# Mutating a minibinder against pathogenicity island protein

The target is pathogenicity island protein, possibly a single domain of it: MRKFKLTNEQIEFLKEMYPDNELVQQVLNSGENGVFEIDVDTKIDFMDYIEDESVYWMDKHQEGTSKTHMLESIRDDIYYQTN

The starting minibinder is: MDVKKALLIITKIRRNELRLYELGRLDKSEIDEIEKEIENLKDEALNRNIFIESVESIEKKLLEKVSDEDIELYKEIKDTFEELKNFLEEARKQ

Structure prediction before any mutation:
């Protein structure tokens, strides 16, 4: 099991963008008060998913958008807290 | 070259380093060093000029950390880097 915190802004972003995504909802439902606890395989899959999504949201000039930067921040915060 | 496509392949490299860390094959200092090299590789992709030396440095560091018995993980990592090298070769033809 791996434990990490996300900010309220990051949590609301995930809820707004991915209300029907099973992996994201599994992570959001794993805890409360901004503290989450998930197994290793879920952590790796989630970090991989949100990084792929950060690339997906790059614009047509292949530059990061505000969505890209938010997703990158989520991935980085999990990395620093659990690696 | 197609920056998004390069970056998607690079995310597979990050998945592999995380897997090695959780298997206990990398310590924090080692994974942090590799993360810095991967960030440099992403910057090279954003500048549309990925150097093969950067790719091969990361590949060597990850492959040398795979257990000798884990043939499948070794092949998975090797295949990911072959995908990136093939992408770079195709990009040079254009």
């Amino acid at each position: 099991m791996r434990k990490f915190k996300l900010t309220n802004e990051q949590i609301e972003f995930l809820k707004e963008m991915y209300p029907d995504n099973e992996l994201v909802q599994q992570v959001l439902n794993s805890g409360e008060n901004g503290v989450f606890e998930i197994d290793v395989d879920t952590k790796i899959d989630f970090m991989d998913y949100i990084e792929d999504e950060s690339v997906y949201w790059m614009d047509k000039h292949q530059e990061g958008t505000s969505k890209t930067h938010m997703l990158e921040s989520i991935r980085d915060d999990i990395y620093y807290q659990t690696n | 070259m197609d920056v998004k496509k390069a970056l998607l392949i690079i995310t597979k490299i990050r998945r592999n380093e995380l897997r090695l860390y959780e298997l206990g094959r990398l310590d924090k200092s080692e994974i942090d060093e590799i993360e810095k090299e991967i960030e440099n590789l992403k910057d090279e992709a954003l500048n549309r000029n990925i150097f093969i030396e950067s790719v091969e440095s990361i590949e060597k560091k990850l492959l040398e950390k795979v257990s000798d018995e884990d043939i499948e993980l070794y092949k998975e990592i090797k295949d990911t880097f072959e995908e990136l090298k093939n992408f770079l070769e195709e990009a040079r033809k254009q």

All structures and binding effects described here are computed, and none has been tested at the bench.

Step 1. For R19I, the model predicts improved binding to the target. The arginine, on the binder's first helix, only grazes target I44, whereas isoleucine packs against it, and binder E22 now reaches I44 as well. A branched hydrocarbon is probably a better neighbour for this nonpolar side chain than a long, charged one. R19I is carried forward into the working design.

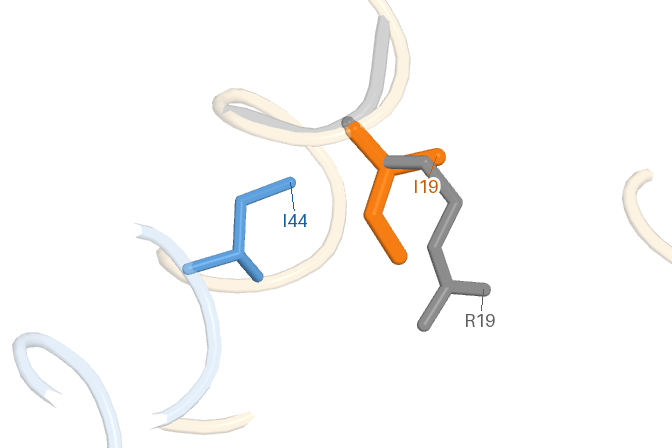
R19I beside target I44, with the old side chain in gray, the new one in orange and the target residue in blue. Here and below, any dashes link polar atoms that lie close in one sampled model; the text counts only contacts that most of the models share.

Step 2. The binding outlook for M1H+L18Y is likely negative. Binder position 1 just brushes target Q62 with either side chain. Binder L18 lies against target M47 and Y79; tyrosine keeps M47, trades Y79 for I44 and hydrogen-bonds to target R75, which loses its salt bridge to binder E17. I suspect the larger ring fits less well, though the two mutations are not tested apart. Neither is kept.

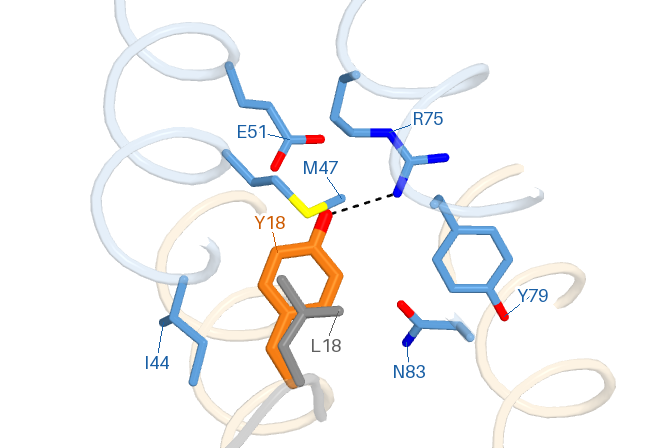
L18Y among target I44, M47, R75 and Y79.

Step 3. In the R15K variant, binding is predicted to be about as strong as in the working design. Binder R15 rests on target I44 and D48 and forms salt bridges with D45 and D48. Lysine preserves the packing and the D45 bridge but gives up the bridge to D48. A long, positive side chain seems to be enough for this acidic patch, and with nothing gained, the arginine stays.

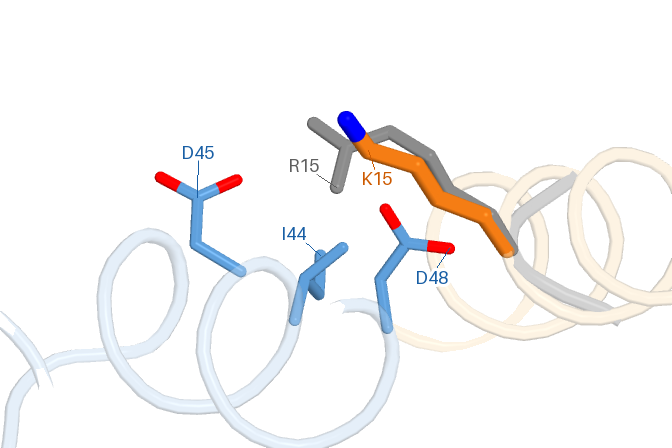
R15K with target I44, D45 and D48.

Step 4. For L7E, the model predicts severely impaired binding. Binder L7 sits on target V55 and M58, and with glutamate there the binder cannot be placed reliably, so there are no new contacts to read. The likely problem is the cost of pulling a carboxylate out of water and onto a hydrophobic surface. L7 is retained.

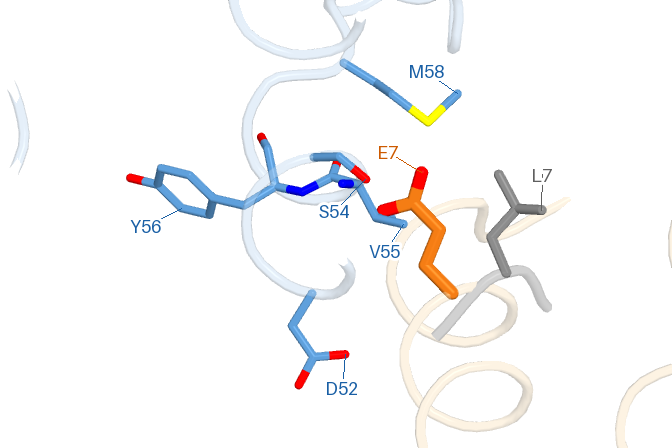
L7E overlaid on the earlier design's pose, near target D52, V55 and M58.

Step 5. For I19D+D32V, the predicted binding outlook is strongly negative. In the working design, binder I19 covers target I44, and binder D32, on the second helix, hydrogen-bonds to target Y79. The variant yields no trustworthy bound structure. Either mutation could be responsible, since one puts a charge beside a nonpolar residue and the other removes a hydrogen-bonding side chain. Both are dropped.

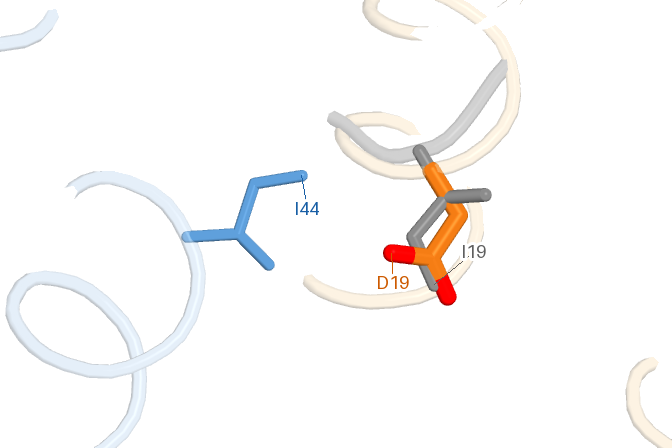
I19D overlaid on the earlier design's pose, beside target I44.

Step 6. The E22K variant is expected to bind far more weakly than the working design. Binder E22 forms salt bridges with target R2 and K43 while leaning on V40 and I44. With lysine, the model finds no convincing way to dock the binder. Reversing the charge presumably turns attraction to this basic patch into repulsion, and E22 stays.

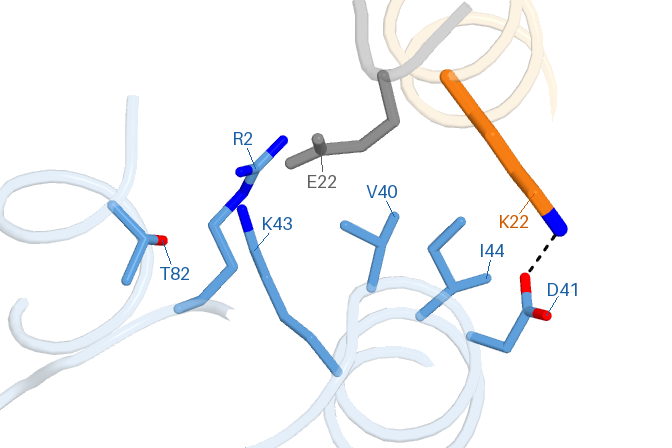
E22K with target R2, V40, K43 and I44.

Step 7. For T11Y+Y21T, the calculation points to impaired binding. Binder T11 touches target E51 and hydrogen-bonds to D52; tyrosine lies across E51 and V55 and loses that bond. Binder position 21 still contacts target N83 as threonine. Elsewhere, binder K4 loses a hydrogen bond to the target Y56 backbone, binder R14 stops packing against target E51, and binder E17 parts from target R75. Extra bulk at position 11 may be disturbing its neighbours, but Y21T could contribute too. The pair is set aside.

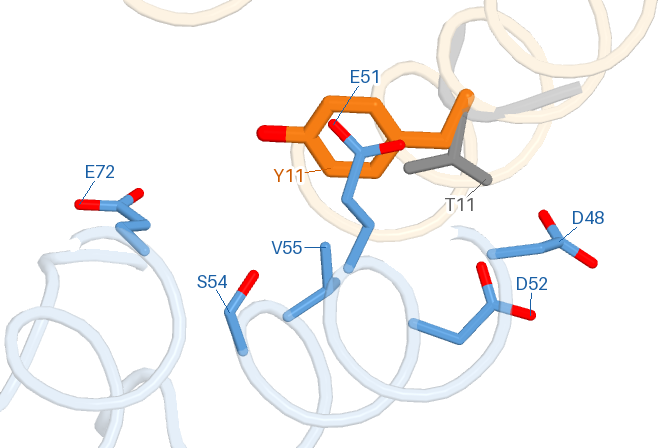
T11Y near target D48, E51, D52 and V55.

Step 8. The binding outlook for L7K is likely negative. Lysine lies on target V55 and M58 just as leucine does, although binder L18 slips off target Y79. Its methylene groups can probably imitate some of leucine's packing while holding the charge farther out, which would explain why it fares less badly than glutamate. Leucine remains in the working design.

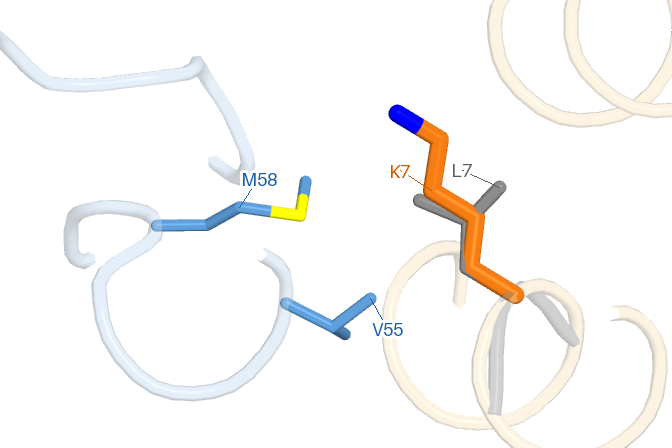
L7K against target V55 and M58.

Step 9. In the R14W+K42R variant, modelled binding is far weaker than in the working design. Binder R14 packs against target E51 and R75 and forms a salt bridge with E51. Tryptophan keeps the packing and adds target M47, but cannot pair with a charge. Binder R42 preserves the lysine's bridge to E51 while bringing positive charge close to target R75. Binder K4, T11 and E17 also lose polar links to target Q62, D52 and R75, respectively. Added hydrophobic contact apparently cannot pay for the disrupted polar network, though the blame cannot be divided between the mutations. Both are discarded.

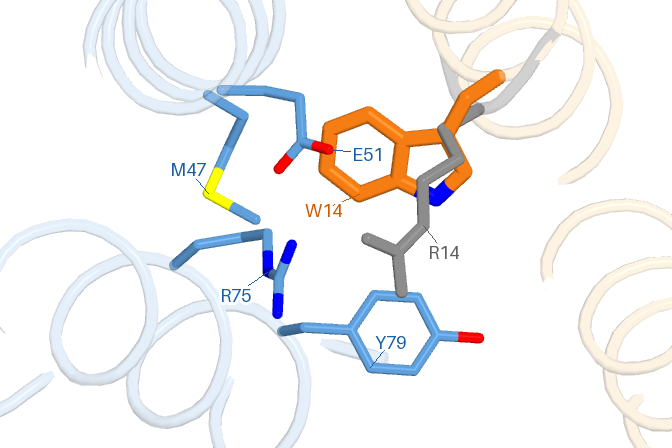
R14W among target M47, E51, R75 and Y79.

Step 10. For L18D, the model predicts a large loss of binding. Leucine's contacts with target M47 and Y79 give way to a complex too uncertain to interpret. Aspartate is short and charged, so it is probably a poor partner for a methionine and an aromatic ring. L18 is kept.

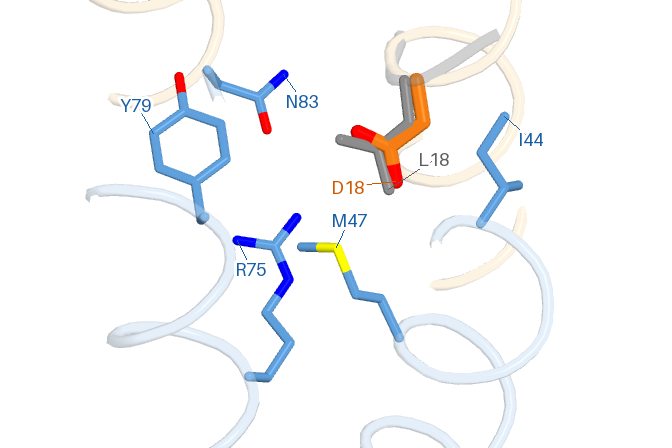
L18D overlaid on the earlier design's pose, near target I44, M47, R75 and Y79.

Step 11. The binding outlook for T11S+I31D is likely positive. Binder S11 keeps threonine's contacts with target E51 and D52 and adds a hydrogen bond to D48. Binder D31 retains isoleucine's packing and backbone hydrogen bond with target Y79, and its carboxylate now hydrogen-bonds to Y79 and N83. Binder D32 gains a backbone hydrogen bond to Y79, and binder R48 one to the backbone of target H61. The new polar contacts seem to outweigh the links lost from binder K4, E17 and L18 to target Y56, R75 and Y79, respectively, so those losses alone are unlikely to explain the earlier setbacks. Neither mutation can be credited separately, and both join R19I in the working design.

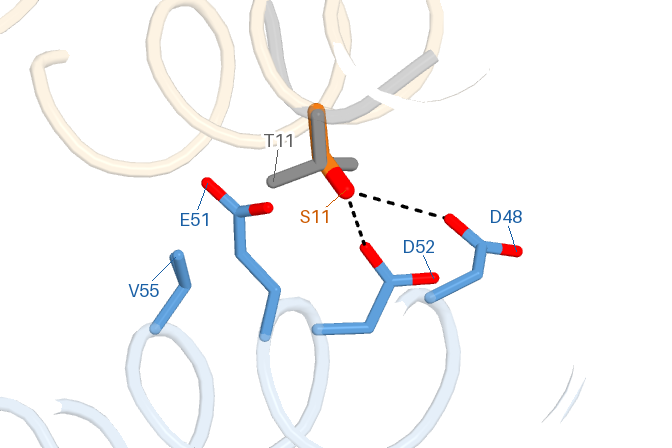
T11S with target D48, E51, D52 and V55.

Step 12. The D31L+E35V variant is predicted to hold the target far more weakly than the working design does. Leucine at binder position 31 touches target Y79 and N83 without aspartate's hydrogen bonds. Valine at binder position 35 stays against Y79 but lacks glutamate's salt bridge to target R75. Binder R14 also lets go of target E51, and binder S11 of target D48, while binder K42 ends up near the like-charged R75. Binder K4 and L18 recover their earlier contacts, yet packing seems a poor substitute for polar pairing around Y79. Neither mutation is adopted.

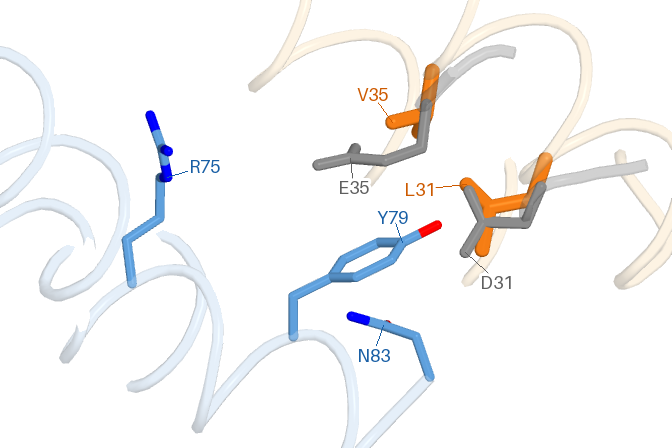
D31L+E35V with target R75, Y79 and N83.

Step 13. For L18K+D32K, the computed result is greatly impaired binding. Binder position 18 leaves target M47 for Y79, while binder K32 scarcely reaches Y79 and loses the aspartate's hydrogen bonds. Binder K28 no longer bonds to the target N83 backbone, and binder D31 loses its backbone bond to Y79. Both the abandoned methionine contact and the thinner hydrogen bonding are plausible causes. The working design is unchanged.

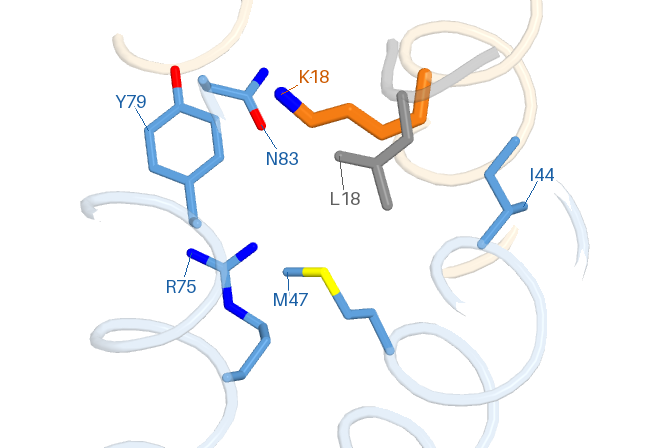
L18K among target I44, M47, R75 and Y79.

Step 14. The binding outlook for D27S+D43A is likely neutral. Binder position 27 lies in a loop and position 43 on the second helix, and neither makes a lasting contact with the target before or after mutation. That is presumably why removing these charges matters so little. The mutations are not carried forward.

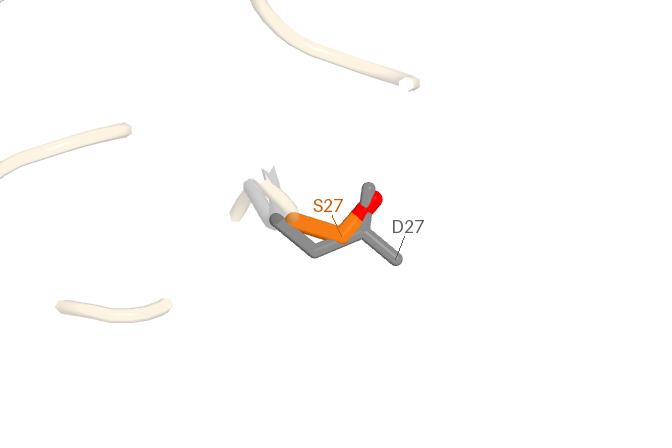
D27S, with no target residue close enough to be drawn.

Step 15. In the Y21F+L46D variant, predicted binding is about as strong as in the working design. Phenylalanine rests on target N83 as binder Y21 does, suggesting that the hydroxyl is dispensable. Binder L46 only skims target M58 and Q62, so little seems to be lost when aspartate makes no consistent contact. The working design stays as it is.

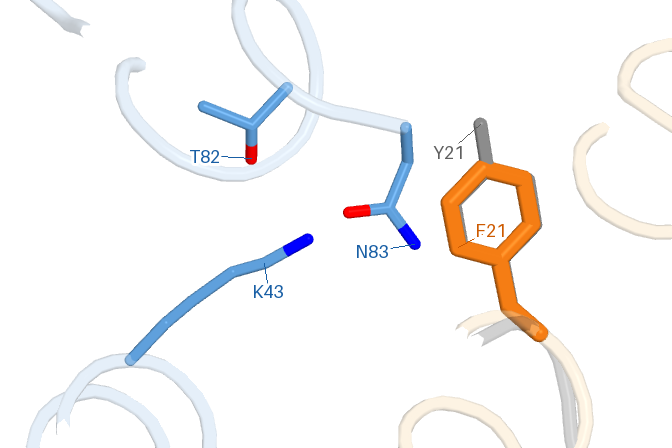
Y21F near target K43, T82 and N83.

Step 16. For E35V alone, the model predicts impaired binding. Valine still touches target Y79 and removes an acid from beside target D76, but it forfeits the salt bridge to R75, which appears to matter more. Binder S11 and R14 also stop packing against target E51, and binder D31 loses its backbone bond to Y79. The drop is smaller than in step 12, suggesting that D31L adds harm of its own there. E35 is retained.

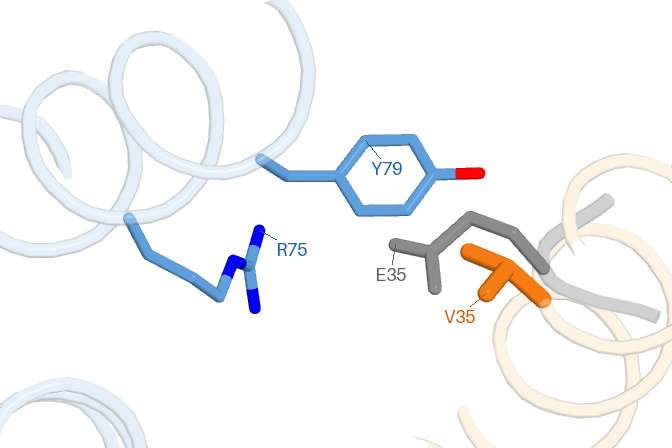
E35V with target R75 and Y79.

The best design overall carries T11S+R19I+I31D and is predicted to bind far better than the start: MDVKKALLIISKIRRNELILYELGRLDKSEDDEIEKEIENLKDEALNRNIFIESVESIEKKLLEKVSDEDIELYKEIKDTFEELKNFLEEARKQ

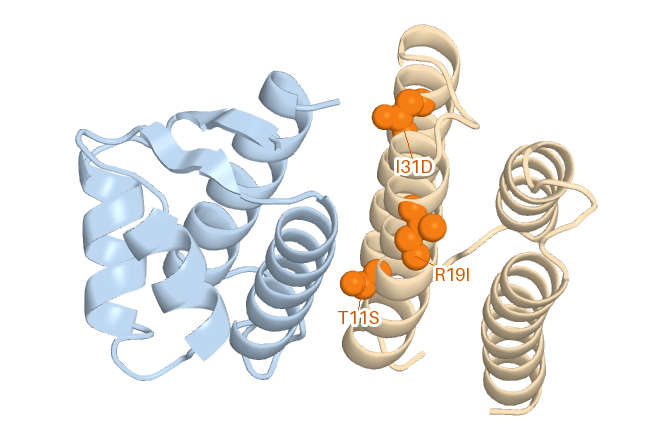
The whole final complex, with the target in pale blue, the binder in pale orange and the side chains of T11S+R19I+I31D as orange spheres.

The predictions favor a binder that matches this target's alternating nonpolar and charged patches. On the first helix, that means aliphatic side chains at binder positions 7, 18 and 19, with L7 facing target V55 and M58, L18 facing M47, and I19 facing I44. Between them, the target's acidic D45, D48, E51 and D52 suit a small hydroxyl at binder position 11 and positive charges at 14 and 15, with either arginine or lysine at 15. Binder position 22 is best kept acidic for target R2 and K43.

On the second helix, the models favor hydrogen-bonding aspartates at binder positions 31 and 32, around target Y79 and N83, and glutamate at 35 for target R75. Binder positions 27, 43 and 46 appear tolerant, and 21 accepts phenylalanine. The changes to avoid are charges at binder positions 7 and 18, charge reversal at 22 and loss of the acid at 35. On the less certain evidence of paired mutations, the predictions also disfavor bulky aromatics at 11, 14 and 18, an acid at 19, and replacing the aspartates at 31 and 32.